Point variants of a minibinder against a Saprospiraceae DUF1851 protein

The target is a DUF1851 domain-containing protein from Saprospiraceae, or possibly one domain of it. The site consists of a surface of β-strands, neighboring loops and a short helical segment.

Target sequence: MAEDFKKLIDYFPLAKLPFVLQEGSEHDFGLVNEQLPLPVLEELLAPYLPFELNDFTEILPGFHWRSAEGGYLLVFWAAQLMRYSFFIFSYSKEGVYLDNAEVAGLFSEDEILVRRMANILNPNLIHIIEGVHDATQIKVNPMSTAKWEIELLKDGKFIQLDAE

Starting minibinder, 80 residues: GPDPDDPNVVRVRLADADGNVLSEVYITKEELGARFIPVSGPDDYAFSADGESYTVAWPQVIDGEDYTLLVTFPWEDANR

Modelled complex:
């Protein structure tokens, strides 16, 4: 296991599965876990983020668990402008970054609010539900809720599966 | 009544503002869409512990009073 990965994973306590990621789950992150030191964040996590860090970005380390193949999954919360996300990073059993997924969050654009939540059901399977709310409308189609699955493949990469 | 193991059948509960469940029925997804028009998008979501279902909560107004419509969907589609 890479020495740098050992430094990173120390900030991500082992999780018990299953657990749910939803609006407010980050309170358990921020109250329980130490913040990442800036060198750890910038050198070990940031190179793989699908967004740029800046003065308005906040990252809270969450938990880790092991895949069925012995790899590592790390969940963290990221606050960006009008976008609050839970990301999962996948690593090999040697601690090499493999893939990421944005599995839950609260996303705002104009008058549209999107709520996404995830059930980390087992080490390799995530159920996702997403609802869209238009803040300017009084009525919404009750069948507008989307659902899908994300599976972690044997090579440590995520694939999205449509559940409907 | 409808078979609760049928993947086209959903469990529908109506709760008052205090969270008391006042009624519970099992109906098809088609009947749900025909009978219930929520006032806004969903307020909350819950996964079942075994991953076999999920529940969606919509606000509901009946005769000027606030309620919550709780609909439990099977995770697997009938055609899968």
């Amino acid at each position: 296991m890479a020495e740098d990965f050992k430094k990173l994973i120390d900030y991500f306590p082992l999780a018990k599965l299953p657990f749910v990621l939803q609006e407010g789950s980050e309170h358990d992150f921020g109250l329980v876990n130490e913040q990442l030191p800036l060198p750890v964040l910038e050198e070990l996590l940031a190179p793989y983020l699908p967004f740029e860090l800046n003065d308005f970005t906040e990252i809270l380390p969450g938990f880790h668990w092991r895949s069925a193949e012995g790899g590592y999954l790390l969940v963290f919360w990221a606050a960006q402008l009008m976008r609050y996300s839970f990301f999962i990073f996948s690593y090999s059993k040697e601690g090499v970054y493999l893939d990421n997924a944005e599995v839950a969050g609260l996303f705002s654009e104009d008058e549209i609010l999107v709520r996404r939540m995830a059930n980390i059901l087992n080490p390799n399977l995530i159920h996702i539900i997403e609802g869209v709310h238009d803040a300017t409308q009084i009525k919404v189609n009750p069948m507008s809720t989307a659902k899908w699955e994300i599976e972690l493949l044997k090579d440590g990469k995520f694939i999205q599966l449509d559940a409907e | 009544g409808p078979d609760p193991d049928d993947p086209n059948v959903v469990r529908v509960r109506l709760a008052d503002a205090d969270g008391n469940v006042l009624s519970e029925v099992y109906i098809t997804k088609e009947e749900l869409g025909a009978r219930f028009i929520p006032v806004s998008g969903p307020d909350d979501y819950a996964f079942s512990a075994d991953g076999e279902s999920y529940t969606v909560a919509w606000p509901q107004v009946i005769d000027g009073e606030d309620y919550t419509l709780l609909v439990t969907f099977p995770w697997e589609d009938a055609n899968r």

Nothing here has been assayed; all structures and effects on binding are predictions from a model. Each round makes one mutation in the binder and compares the variant with the running best. In the starting design, binder Tyr45, Phe47, Tyr54 and Trp75 gather around target Ile129, while binder Trp58 meets target Pro142.

Round 1 tests Phe47Asn in the binder's third strand, where the phenylalanine lies against target Val20, Met117, Ala118, Asn119, His127 and Ile129. Predicted binding is greatly reduced. The variant cannot be placed reliably on the target, probably because a small polar amide is a poor substitute for an aromatic ring on this largely nonpolar patch.

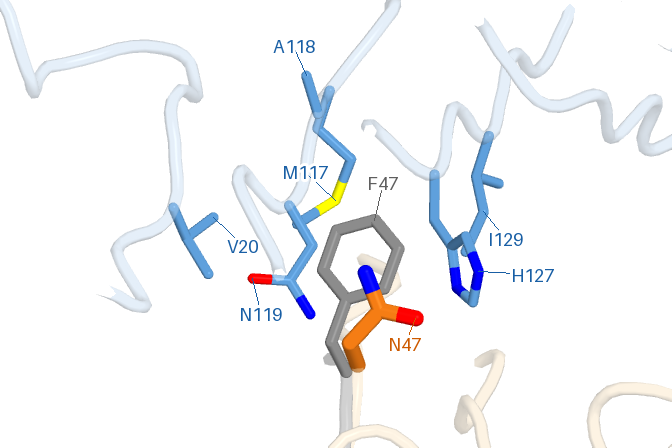
Phe47Asn overlaid on the earlier pose, with the old side chain gray, the new one orange, and target residues including Met117, His127 and Ile129 blue. Throughout, dashed lines are the polar contacts of just the one model drawn; the text goes by what most predictions agree on, which may be fewer bonds.

Round 2 introduces Pro38Glu at a loop position that only grazes target Lys139, Val140 and Pro142. The modelled interface improves, and the variant becomes the running best. Glu38 rests against target Lys139, and the binder shifts: its Leu32 reaches target Met143, and its Ile37 meets target Pro142 and forms a backbone hydrogen bond with Val140. Binder Tyr45 and Phe47 give up some contacts. An acid beside a lysine may help, as may freeing the loop from proline's constraint.

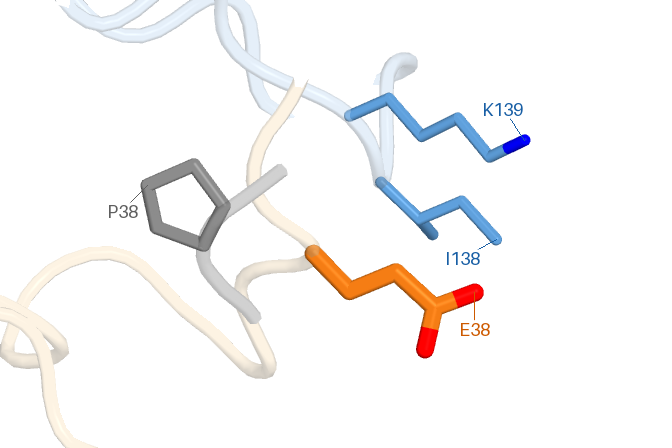
Pro38Glu with target Ile138 and Lys139, the old binder superposed on the new pose.

In round 3, Ala49Leu enlarges a loop residue in faint contact with target Met117, Asn119 and Ile129. The mutation is strongly disfavored by the calculation. No dependable binding arrangement emerges, suggesting that there is too little room for leucine against these target strands.

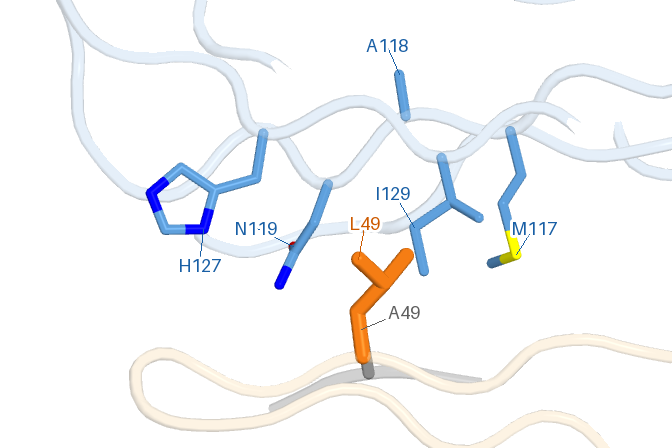
Ala49Leu with target Met117, Ala118, Asn119, His127 and Ile129.

Round 4 examines Ile37Ser. This loop isoleucine touches target Pro142 and shares a backbone hydrogen bond with Val140. The mutation is predicted to be about neutral and is not kept. In a shifted pose, the Ser37 backbone bonds to target Asn141, binder Phe36 takes over the Pro142 contact, and binder Val39 pairs with Val140 instead of Ile138. The loop appears to compensate by changing partners.

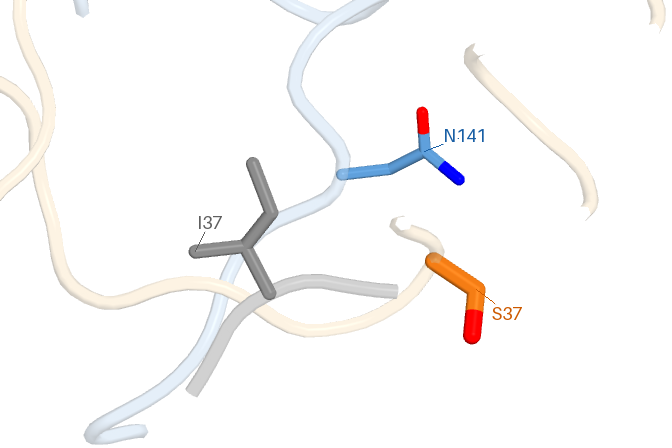
Ile37Ser with target Asn141, the old binder superposed on the new pose.

Round 5 makes Trp75Glu in the binder's last loop. The tryptophan contacts target His127, Ile129, Lys147, Trp148 and Glu149, hydrogen-bonding to His127 and Glu149 and, through its backbone, to Lys147. The modelled interface deteriorates severely, leaving the binder's position uncertain. Glutamate presumably cannot replace the broad indole surface, and it may also repel target Glu149.

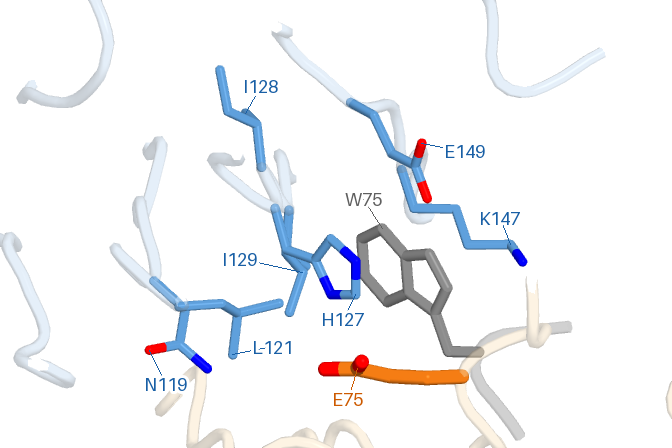
Trp75Glu overlaid on the earlier pose, with target residues including His127, Ile129, Lys147 and Glu149.

Round 6 applies Phe47Asn to the design carrying Glu38, in which the ring contacts target Arg115, Met117, Ile129, Glu130 and Thr145. The variant is expected to be a much weaker binder. Again there is no trustworthy pose. Target Met117 and Ile129 lie under the ring in both backgrounds, so covering them is probably its main contribution.

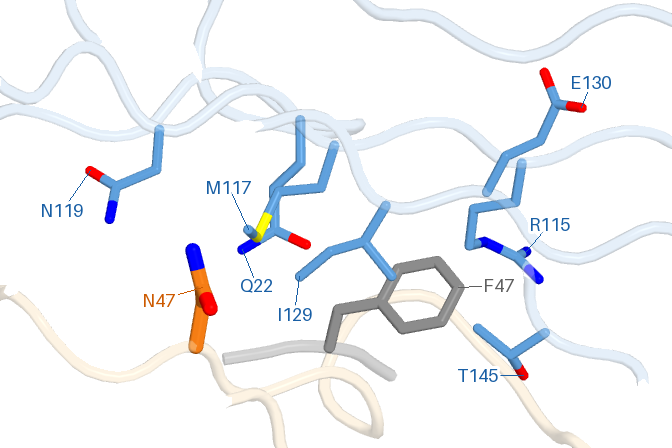
Phe47Asn overlaid on the earlier pose, with target residues including Arg115, Met117, Ile129 and Thr145.

Round 7 tests Trp58Tyr in the fourth strand, where the tryptophan now leans on target Val140. Predicted binding is improved, and the mutation is carried forward. Tyr58 lies against target Pro142, binder Tyr45 regains target Met117 and Ile129, and binder Phe47 leaves Arg115 and Glu130. Aromatic rings stack well on proline, and the smaller ring may let the neighboring strand settle more comfortably.

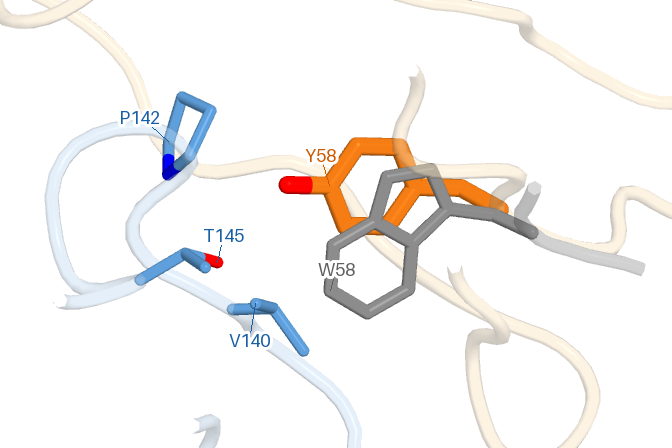
Trp58Tyr with target Val140, Pro142 and Thr145.

In round 8, Tyr45Leu replaces a third-strand residue that contacts target Arg115, Met117, Ile129, Gly131 and Thr145 and hydrogen-bonds to the Gly131 backbone. The mutation is favored by the calculation and joins the running best. Leu45 sits against target Arg115, Met117, Ile129 and Glu130. The backbones of binder Gly33 and Val39 gain hydrogen bonds to target Asn141 and Lys139, respectively, and binder Ser40 meets target His133. A compact hydrophobic side chain may allow a closer fit that outweighs the lost hydrogen bond.

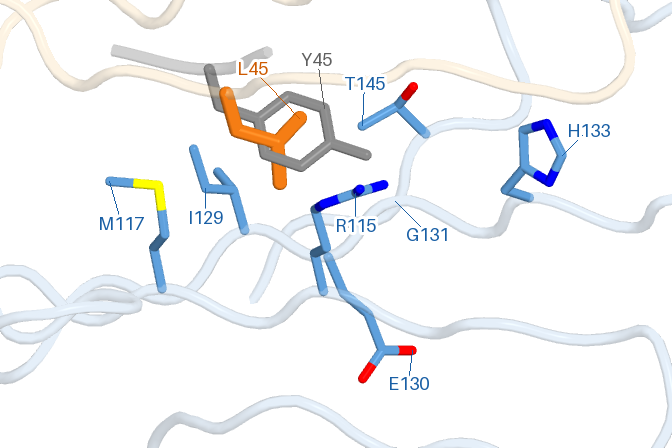
Tyr45Leu with target residues including Arg115, Met117, Ile129, Glu130 and Gly131.

Round 9 introduces Gly41Val at a loop glycine that skims target Val132, His133 and Val140. It is predicted to be highly deleterious. The valine does contact target His133 and Ile138, but binder Phe36 loses target Lys139 and Val140, and binder Gly33 loses its bond to Asn141. The branched side chain likely distorts the loop at a cost that new contacts do not repay.

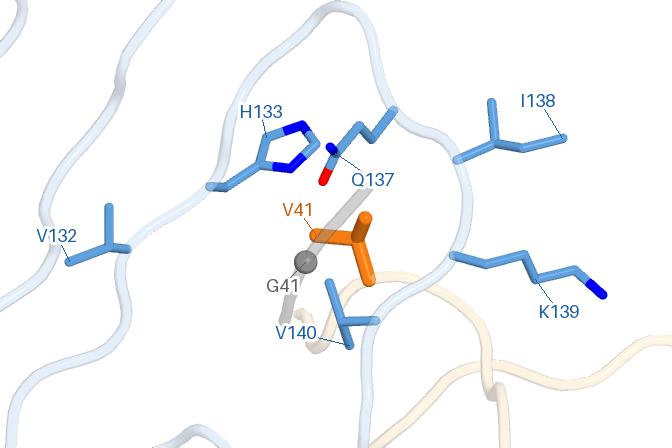
Gly41Val with target residues including Val132, His133, Ile138 and Val140.

Round 10 makes Gly33Gln in the binder's first helix, where the glycine backbone hydrogen-bonds to target Asn141. Predicted binding is reduced. Gln33 keeps that bond and adds contact with target Met143, yet binder Val39 loses its backbone pairing with target Lys139 and Val140, and binder Ser40 its bond to Gln137. The added bulk may push the adjoining loop out of register.

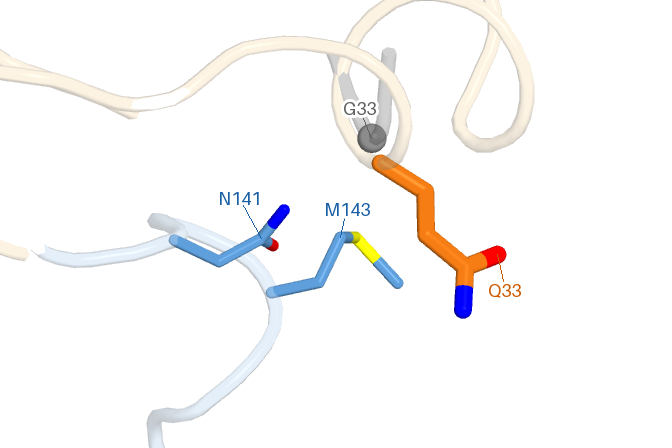
Gly33Gln with target Asn141 and Met143.

Round 11 tests Asp77Arg. This loop aspartate forms a salt bridge with target Lys147 and a hydrogen bond to the backbone of target Glu164. The modelled interface deteriorates sharply. Arg77 only brushes target Leu125 and Glu149, and backbone bonds from binder Gly33 and Val39 disappear. A long, positively charged side chain near target Lys147 may unsettle the wider interface.

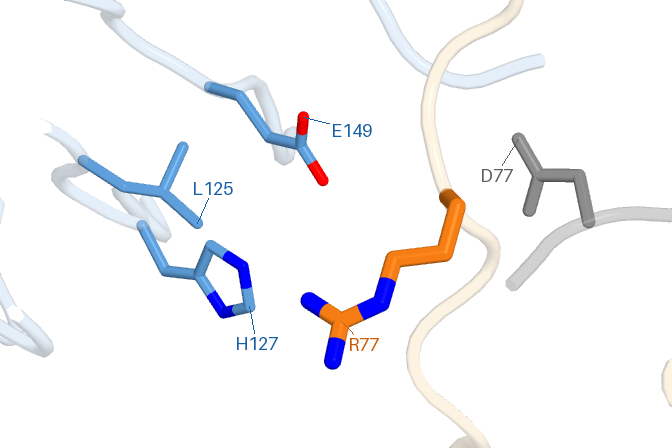
Asp77Arg with target Leu125, His127 and Glu149, the old binder superposed on the new pose.

Round 12, Asp77Ser, replaces the same partner of target Lys147 and Glu164. Predicted binding is essentially unchanged, and Asp77 stays. Ser77 hardly reaches target Glu149, but binder Ala78 gains contacts with target Glu149 and Leu161, and binder Arg80 forms a salt bridge with target Glu151. The aspartate's interactions thus seem replaceable, which points to arginine's size or charge as the problem in the previous round.

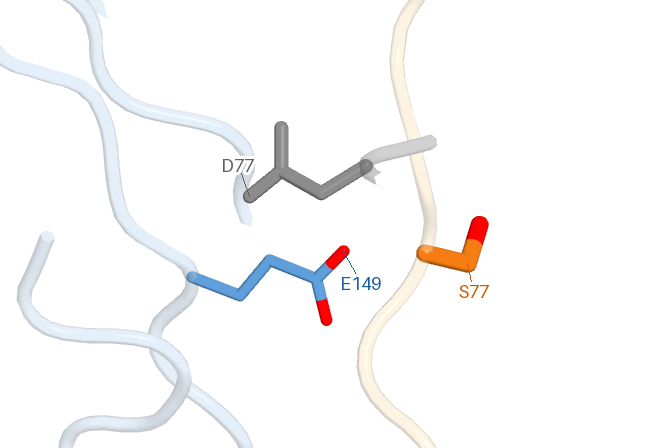
Asp77Ser with target Glu149, the old binder superposed on the new pose.

Round 13 examines Glu38Ile; in the running best, the glutamate makes only marginal contact with target Ile138 and Lys139. The variant is expected to be a far weaker binder. Ile38 lies against target Val140 and Pro142 and pairs with the Val140 backbone, while binder Leu32 and Gly33 lose target Met143 and Asn141. Isoleucine may turn the loop toward the nonpolar patch at the helix's expense.

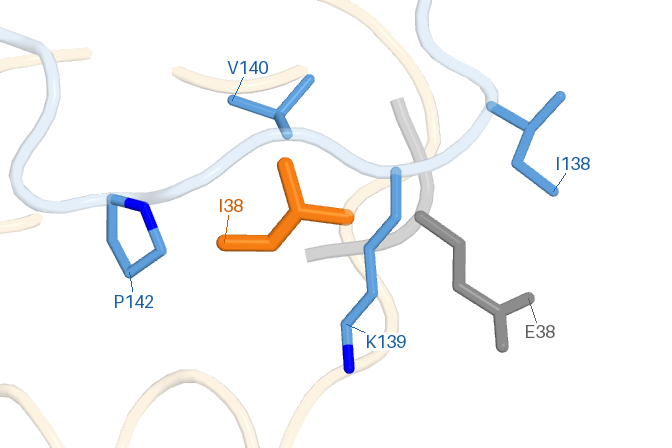
Glu38Ile with target Ile138, Lys139, Val140 and Pro142.

In round 14, Gly51Ser alters a loop glycine lying just within reach of target Asn119, Leu121 and His127. The calculation strongly disfavors it. Ser51 scarcely meets Asn119 and Leu121, but the pose shifts and backbone bonds from binder Gly33 and Val39 are lost. The local contacts do not explain so large an effect; the loop may need a backbone conformation most accessible to glycine.

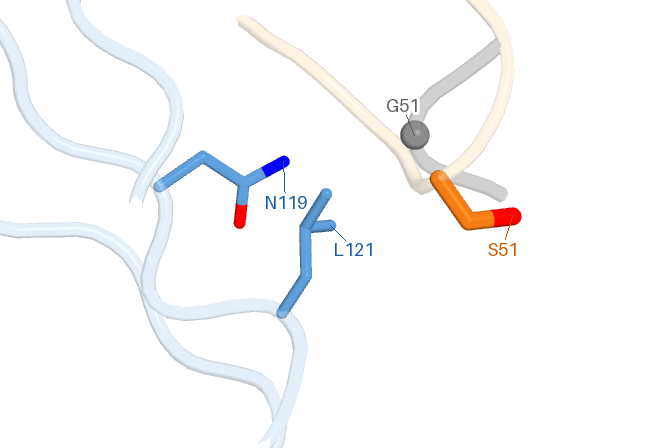
Gly51Ser with target Asn119 and Leu121.

Round 15 introduces Tyr54Arg in the fourth strand, where the tyrosine rests on target Ile129 and Lys147. Predicted binding is drastically reduced. The model finds no convincing placement for the variant, plausibly because it removes aromatic cover from the isoleucine and puts a positive charge beside the lysine.

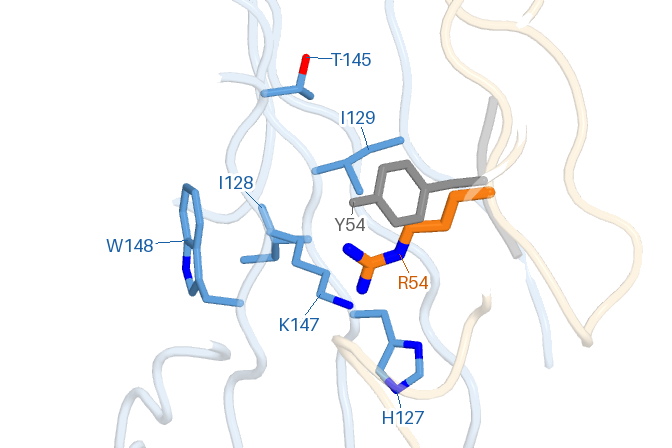
Tyr54Arg overlaid on the earlier pose, with target residues including His127, Ile129 and Lys147.

The overall best is the round 8 design, which carries Pro38Glu, Tyr45Leu and Trp58Tyr. Its interface is modelled with confidence, and it is expected to be a much stronger binder than the start.

Final sequence: GPDPDDPNVVRVRLADADGNVLSEVYITKEELGARFIEVSGPDDLAFSADGESYTVAYPQVIDGEDYTLLVTFPWEDANR

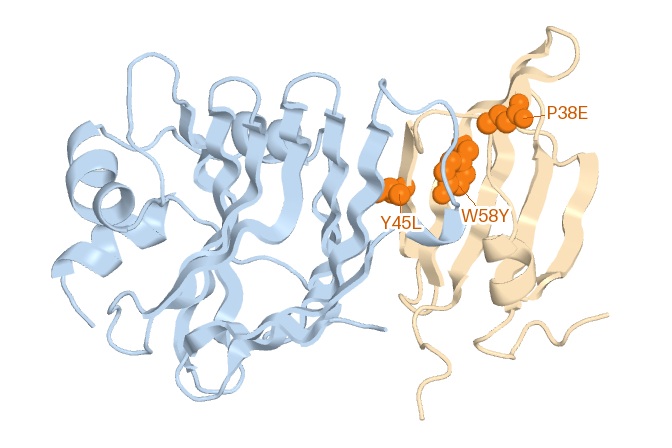
The final complex, with the target pale blue, the binder pale orange and the side chains that differ from the start as orange spheres.

Against this target, the predictions favor hydrophobic cover over the strand surface around Met117, His127, Ile129 and Lys147. The binder supplies it with aromatic side chains at positions 47, 54 and 75, and with leucine in preference to tyrosine at 45. They also favor backbone pairing between binder residues 37 to 40 and the target stretch from Asp134 to Val140, with glutamate preferred to proline or isoleucine at binder position 38. Beside this, binder Leu32 and a tyrosine at 58 cover the target's short helix at Pro142.

The calculations argue against the polar or charged replacements tried in the aromatic cluster, and against enlarging binder Gly33, Gly41, Ala49 or Gly51. Serine is tolerated at binder positions 37 and 77, whereas arginine at 77 is disfavored. Extra side-chain contact at 33, 38 or 41 is predicted to be a poor trade when backbone hydrogen bonds are lost with it.